Q: Which surface does the binder cover? The target is the ATP synthase epsilon chain from Bifidobacteriaceae, and the design is a 78-residue minibinder.

Target: MASEKPTMKVNIVAADRPIWSGTAYSVIIPASNGQMGILPEHEPVLTVIEHGSVRVKSTSGHQHVFTVTDGFAAFDSNSLTVAVERCTDDEEPQDAADSGASAGSGASADAE

Starting binder: SLEMLKEILDVIEEFVELVEENDSYSDENIEAFEAAKKVLERMYKYYKKHGKDKEAIKVIKKMIKILAKEIKKAKKNQ

This is the structural model for those sequences.
């Protein structure tokens, strides 16, 4: 287990449908005071999400970007929930790094 | 702060209204309601213990009640 890096559970939903669920190394949300980074084992928090981008660095190596409208984020027990009124960019991200960005950057990018 | 809590309340109310309008009580929306409620219950205990403003406590309780009602409603419709 030497390469273990901390992870958290993430559930992103819109009012009418689920958007994305999985495990992640980090999530950046557009909070009311600007971008807010959520890392595994973050202390409990509930905050407003404003119109902007939710960025997920998933454990699969993909980075997902979702354009969202107003909502809220709740973190507790190493789980992040993002619930938004609408997600206008919920299609498969084109920047999924088909060119192997997660592995291709390979420059000793082991865990920080 | 009380202002932040009131903003969260407004957003929760709007989200709940949209879920009701779409009649979309998915398992994932129920999980989101439950997650928010758990955090709010933790905040409620913290605010009471540390002598936080009565108005903040009232707003937190209102959000908890709204979410509890929606969770109960969603589970009856499953």
């Amino acid at each position: 287990m030497a390469s273990e890096k901390p992870t958290m559970k993430v559930n992103i939903v819109a009012a009418d449908r689920p958007i994305w669920s999985g495990t992640a190394y980090s999530v950046i949300i557009p909070a009311s005071n600007g971008q807010m980074g959520i890392l595994p084992e973050h202390e409990p928090v509930l905050t407003v999400i404003e119109h902007g981008s939710v960025r997920v660095k998933s454990t699969s190596g993909h980075q997902h970007v979702f354009t969202v409208t107003d909502g809220f984020a709740a973190f507790d027990s190493n789980s992040l929930t993002v619930a938004v009124e609408r997600c206008t960019d919920d299609e498969e991200p084109q920047d999924a790094a088909d060119s192997g960005a997660s592995a291709g950057s390979g420059a000793s990018a082991d865990a920080e | 702060s009380l202002e932040m809590l009131k903003e969260i309340l407004d957003v929760i109310e709007e989200f709940v209204e949209l879920v009701e309008e779409n009649d979309s009580y998915s398992d994932e929306n129920i999980e989101a309601f439950e997650a928010a409620k758990k955090v709010l219950e933790r905040m409620y205990k913290y605010y009471k213990k540390h002598g936080k403003d009565k108005e903040a406590i009232k707003v937190i309780k209102k959000m908890i009640k709204i979410l509890a009602k929606e969770i109960k409603k969603a589970k009856k419709n499953q």

A: It lays two helices across a largely hydrophobic face of strands, including target V13, L46, V48, F72 and A83. Around this lie the target's A15–D16 loop and acidic D76 and E85. Every structure and outcome here is a computed view of the interface, with no laboratory measurement behind it. Each round makes substitutions in the current lead, initially the starting binder, and is judged against it.

Q: Binder I8 rests against target L46 and V48. Is binding preserved in the I8L variant?

A: No, it's predicted to be greatly reduced. Leucine touches the same two residues, so the contacts don't explain the drop.

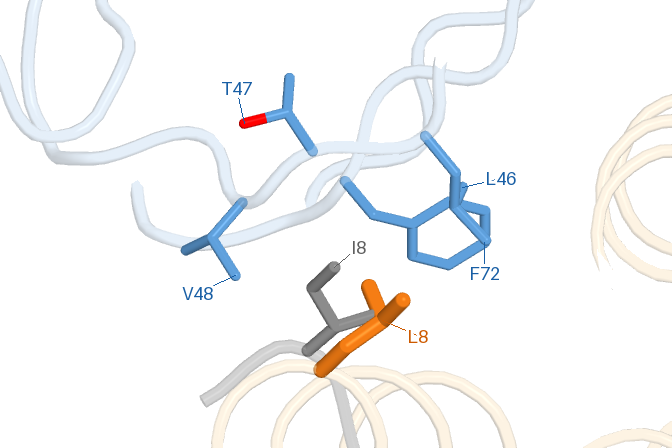
I8L beside target L46, V48 and F72, with the old side chain gray, the new one orange and target residues blue. Only one of the repeated predictions is pictured each time, with dashes for its possible hydrogen bonds; the text goes by what most predictions agree on, which may be fewer bonds.

Q: Binder V11 sits against target V48, G71 and F72. Is binding impaired by V11L?

A: Yes, severely, in the prediction. Leucine trades target F72 for D70, while binder E7 picks up target V48. The longer side chain may fit poorly this close to the strand.

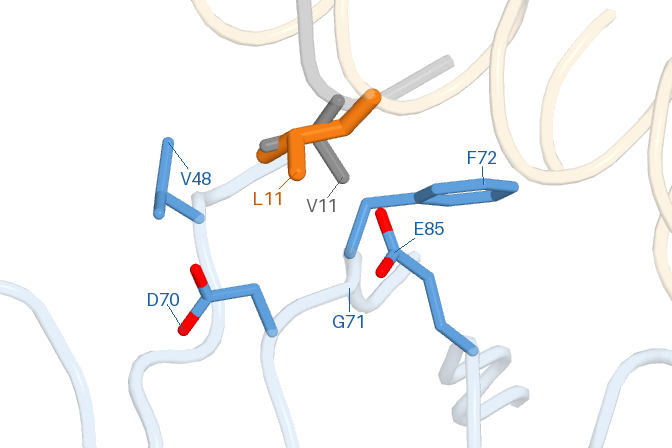
V11L with target V48, D70, G71 and F72.

Q: Binder E28 touches target V13 and P18. Would you estimate that E28I, together with V11F over target G71, strengthens, weakens or preserves binding?

A: Weakens it greatly, by this estimate. The binder has no reliable placement, so there are no contacts to interpret, and neither substitution can be singled out.

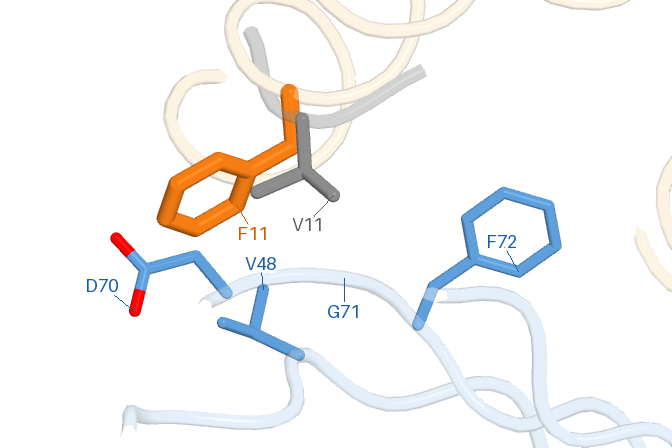
V11F with target V48, D70, G71 and F72.

Q: Binder E14 lies near target E85, another negative charge. What's E14N likely to do to binding?

A: Likely diminish it, according to the model. Asparagine hardly reaches target E85. Removing a repulsion sounds helpful, but asparagine is also shorter and less suited to a helix, which may outweigh that relief.

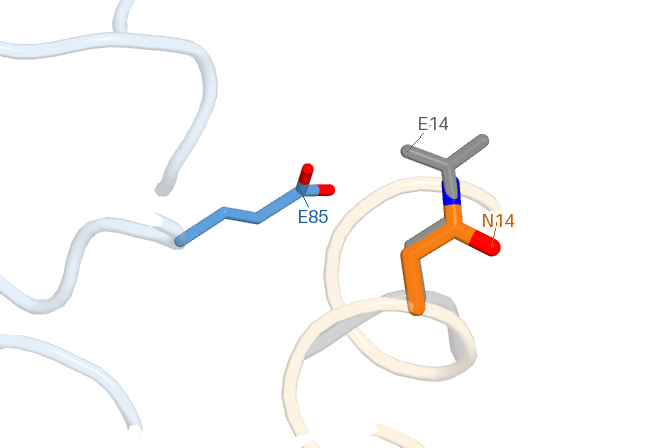
E14N beside target E85.

Q: Binder S24 hydrogen-bonds to the backbone of target A15 and touches D16, while binder L40 meets target L46. Is binding preserved with S24R and L40Y?

A: No, predicted binding falls sharply. Arginine stays against target D16 and tyrosine against L46, but the hydrogen bond disappears. That loss could matter, as could the added bulk at either site.

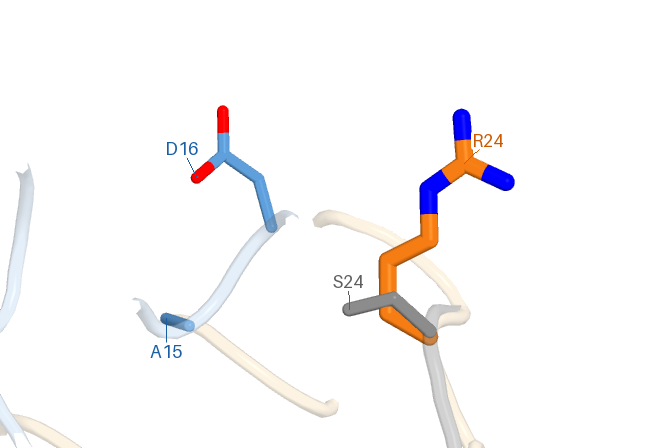
S24R beside target A15 and D16.

Q: Is binding impaired by pairing I8L, at target L46 and V48, with S24A, which replaces that hydrogen-bonding serine?

A: Yes, it's modelled as impaired. Leucine keeps both neighbors, and alanine touches target D16 without bonding to A15. The drop is smaller than with I8L alone, so this round doesn't establish a cost for losing the bond.

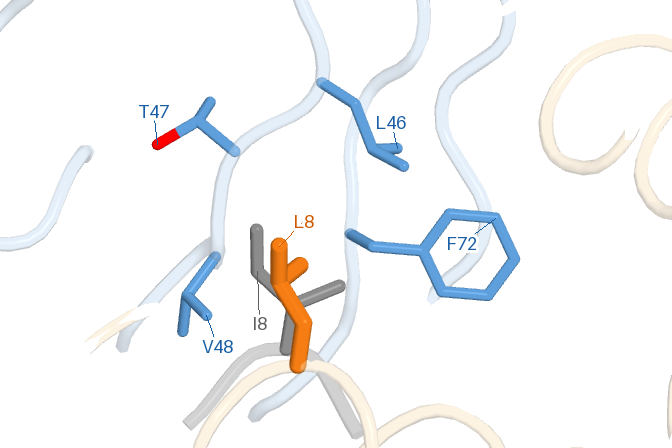
I8L with target L46, T47, V48 and F72.

Q: Binder E31 only grazes target N11. What's your estimate for E31N combined with V11L, at the valine touching target V48, G71 and F72?

A: Much weaker binding, by this estimate. Leucine again exchanges target F72 for D70, asparagine still only grazes N11, and binder V39 gains target D76. V11L does similar damage alone and may be explanation enough.

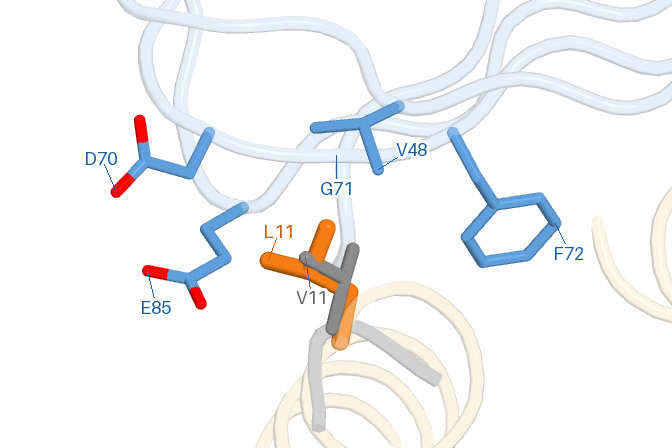
V11L among target V48, D70, G71, F72 and E85.

Q: Binder A32 lightly brushes target V13, F72, T81 and A83. What are A32R and V11T, at that same valine, likely to do?

A: Likely diminish binding greatly, and the prediction settles on no dependable arrangement. Arginine may lack room, or threonine's hydroxyl may suit the nonpolar patch poorly; the pair doesn't separate these possibilities.

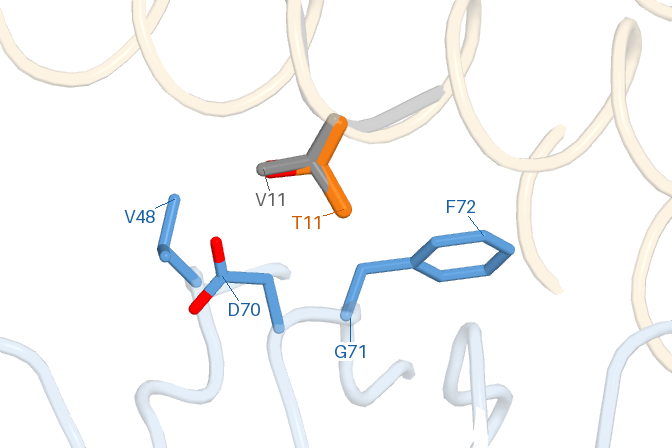
V11T laid onto the earlier design's pose, with target V48, D70, G71 and F72.

Q: Binder F15 nestles among target A14, A15, F72, A83 and V84, and binder L18 touches target A15 and E85. Is binding preserved with F15L and L18R?

A: No, it's predicted to be far weaker, with the binder's position uncertain. Losing a ring with so many neighbors is a plausible cause, though arginine's share is unknown.

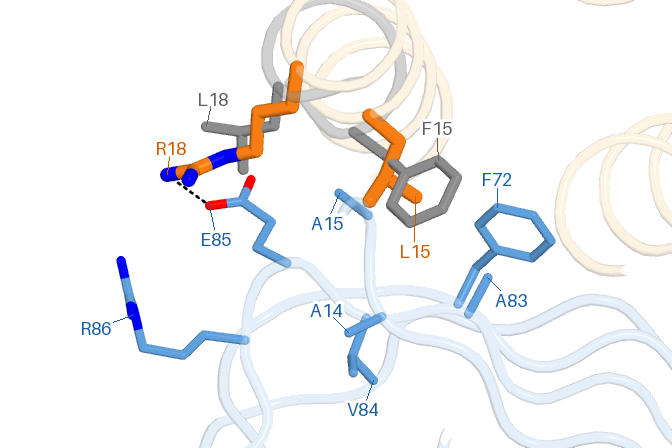
F15L and L18R with target A15, F72, A83, V84, E85 and R86.

Q: Binder A36 lies against target F72. Is binding impaired by A36W plus I8V, which shortens the side chain on target L46 and V48?

A: Yes, heavily, in the model, and no trustworthy complex emerges. Tryptophan may overfill a space that suits alanine, but the trimmed isoleucine could contribute too.

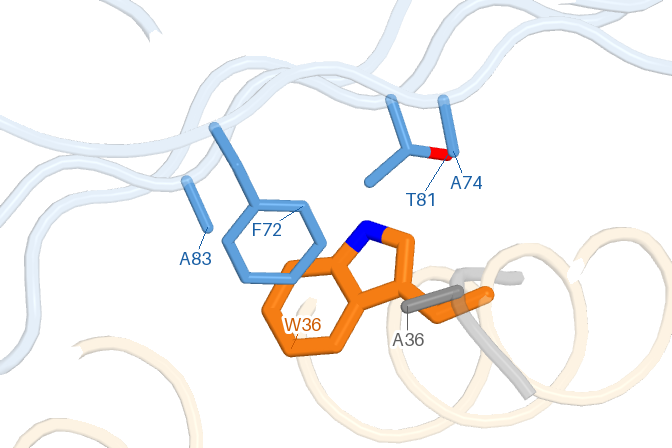
A36W with target F72, A74, T81 and A83.

Q: Does F15Q alone, replacing the ring between target A15, F72 and A83, strengthen, weaken or preserve binding?

A: Weakens it greatly, by the computed estimate. Glutamine keeps target F72 and hydrogen-bonds to the backbone of V84, but gives up packing against A14, A15 and A83. A polar bond apparently can't replace that broad hydrophobic fit.

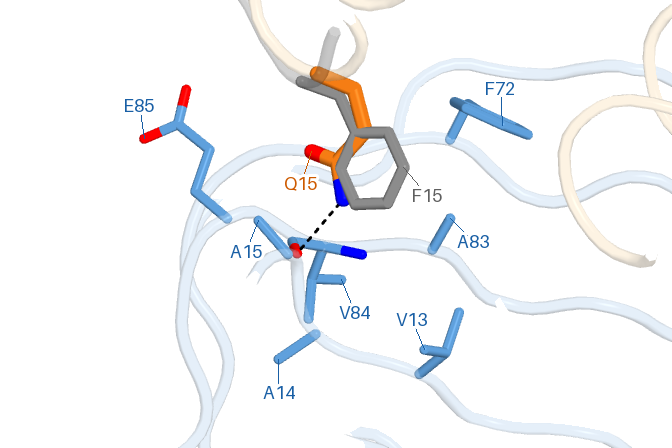
F15Q with target A14, A15, F72, A83 and V84.

Q: What's likely to happen with I8Y, at target L46 and V48, plus L18R, at target A15 and E85?

A: Likely nothing much to predicted binding, and the current lead stays. Tyrosine keeps its neighbors, adds target T47 and hydrogen-bonds to the backbone of L46. Arginine keeps target A15 but loses E85 and approaches positively charged R86. A gain and a penalty may cancel, or both may be neutral.

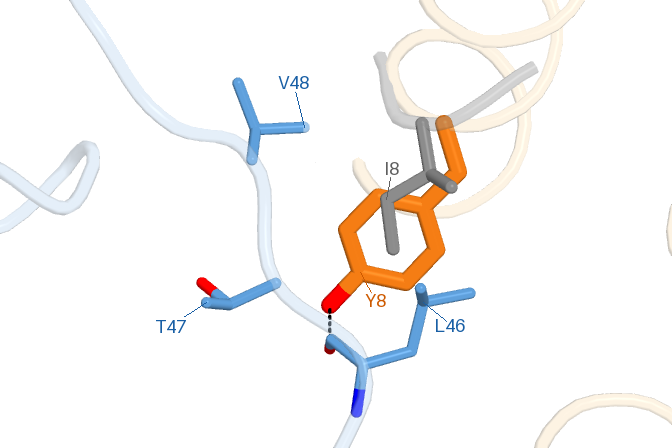
I8Y beside target L46, T47 and V48.

Q: Is binding preserved with E31Y, where the glutamate just skims target N11?

A: No, it's computed to drop steeply. Tyrosine hydrogen-bonds to target S79, while binder S24 loses its packing against target D16. Accommodating the ring may shift the binder slightly off that loop.

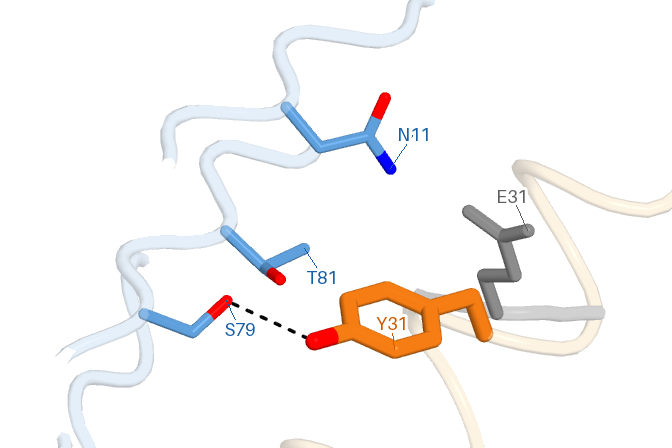
E31Y with target N11, S79 and T81.

Q: Is binding impaired by V11W, at target V48, G71 and F72, together with E28K, at target V13 and P18?

A: Yes, the prediction has it impaired. Tryptophan lies on target D70, G71 and E85; lysine touches target N11 and P18, with a backbone hydrogen bond to N11. Binder F15 loses target F72, and binder V39 swaps target L46 for D76. The large ring may be levering the binder off the hydrophobic face, although lysine's effect isn't isolated.

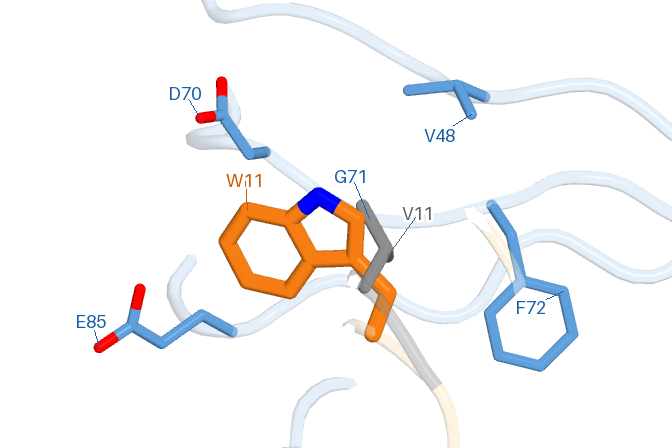
V11W with target V48, D70, G71, F72 and E85.

Q: What's your best estimate for F15W, which enlarges the ring lying among target A14, A15, F72, A83 and V84?

A: It weakens predicted binding, though less than glutamine does. Tryptophan loses target A14, adds V13 and E85, and hydrogen-bonds to the V84 backbone. Binder E7 now meets target V48 but also nears the like charge of target E50. Phenylalanine seems the better fit despite tryptophan's wider reach.

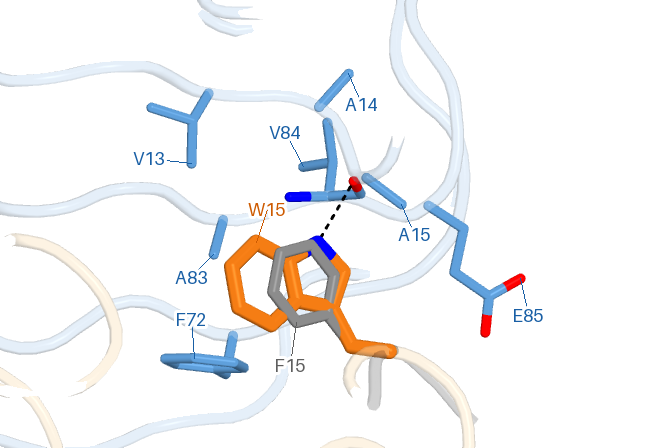
F15W with target V13, A15, F72, A83, V84 and E85.

Q: Binder A36 and L40 touch target F72 and L46, respectively. What are A36S and L40D likely to do?

A: Likely diminish binding, as modelled. Serine only brushes target F72, A74 and T81, and aspartate scarcely meets L46. Binder V11 also loses target V48, and binder E28 loses target V13. Polar groups are probably poor partners for this oily patch.

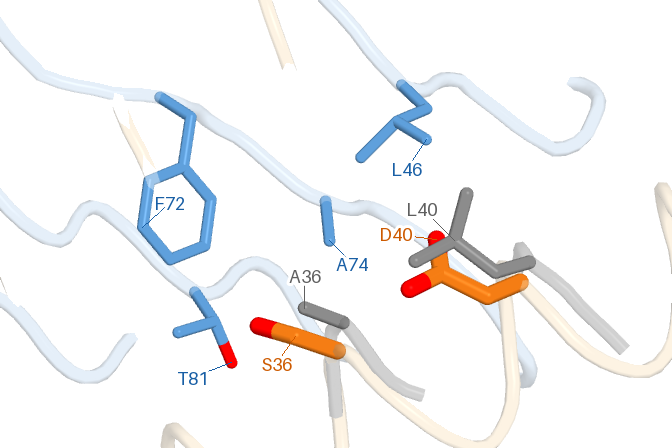
A36S and L40D with target L46, F72, A74 and T81.

Q: Binder V19 touches target A15, and binder V39 touches target V45 and L46. Is binding preserved with V19A and V39I?

A: Preserved and improved, in the prediction, so both carry forward into the current lead. Alanine largely withdraws from target A15. Isoleucine keeps target L46 and exchanges V45 for A74 and D76, while binder R42 leaves target P44. The extra carbon may fill the space over the strands better, but neither substitution can claim the gain alone.

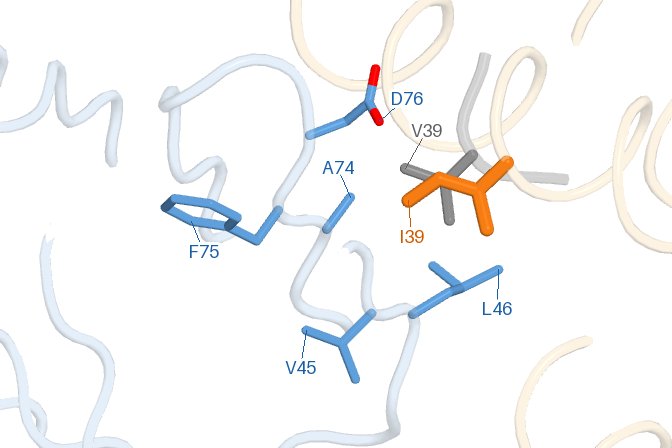
V39I with target V45, L46, A74 and D76.

Q: In the current lead, binder E31 forms a salt bridge with target K9 and touches N11, while binder A32 meets target T81. Is binding impaired by E31M with A32Q?

A: Yes, it's expected to be badly impaired, and the binder can't be placed with confidence. Methionine cannot form the salt bridge, and glutamine may crowd a close approach. Either could be responsible.

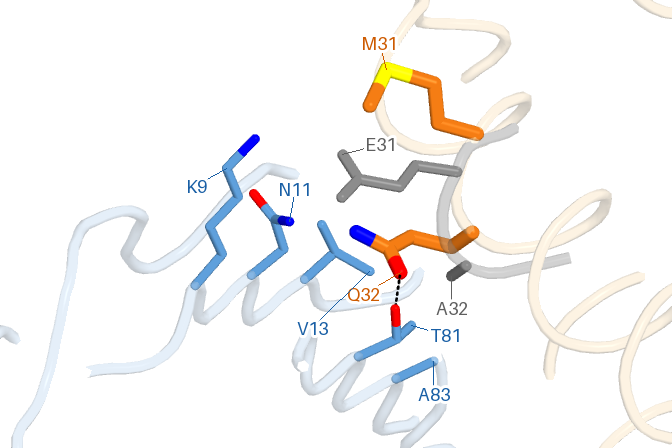
E31M and A32Q with target K9, N11, V13, T81 and A83.

Q: Binder V11 still contacts target V48, G71 and F72. Does V11A strengthen, weaken or preserve binding?

A: Strengthens it, by the computed estimate, and it joins the current lead. Alanine touches only target G71. Since glycine has no side chain, a small partner may let the helix settle close to the strand. That fits the poor showing of variants carrying leucine, phenylalanine, tryptophan or valine-sized threonine, though only leucine appears on its own.

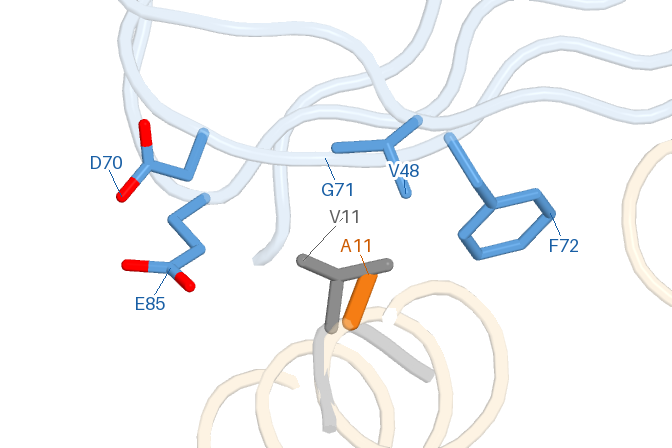
V11A with target V48, D70, G71 and F72.

Q: Which design comes out best overall?

A: The one carrying V11A, V19A and V39I. Its predicted binding is far better than the starting binder's, and its interface is modelled with confidence.

Final binder: SLEMLKEILDAIEEFVELAEENDSYSDENIEAFEAAKKILERMYKYYKKHGKDKEAIKVIKKMIKILAKEIKKAKKNQ

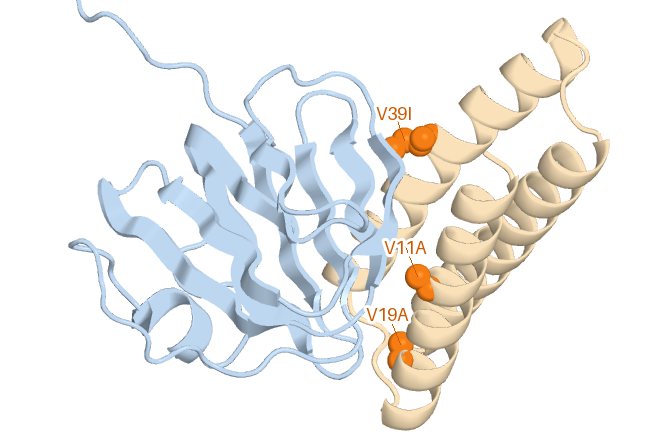
The whole final complex, with the target pale blue, the binder pale orange and the side chains that differ from the start as orange spheres.

Q: What does this target want from a binder?

A: The predictions favor a close-fitting hydrophobic center. Binder F15 spans target V13, A14, A15, F72, A83 and V84, and phenylalanine does better there than glutamine or tryptophan. Binder I12 and A36 also cover target F72, while binder I8, I39 and L40 gather around target L46. Alanine is favored at binder position 11, and at 19 in company with I39. Small side chains also look preferable at 32 and 36, though that evidence comes from paired substitutions.

At the rim, the favored design keeps polar partners. Binder S24 hydrogen-bonds to the backbone of target A15, and binder E28 makes a backbone hydrogen bond with target N11. Salt bridges join binder E31 to target K9, and binder K38 and R42 to target D76.

The predictions argue against bulk at binder position 11, leucine at 8, tyrosine at 31, and polar replacements at 15 or at 36 and 40 together. They also caution against judging by contacts alone: F15W adds a hydrogen bond and E14N removes a like-charge pairing, yet both lower predicted binding, while V11A touches less and raises it.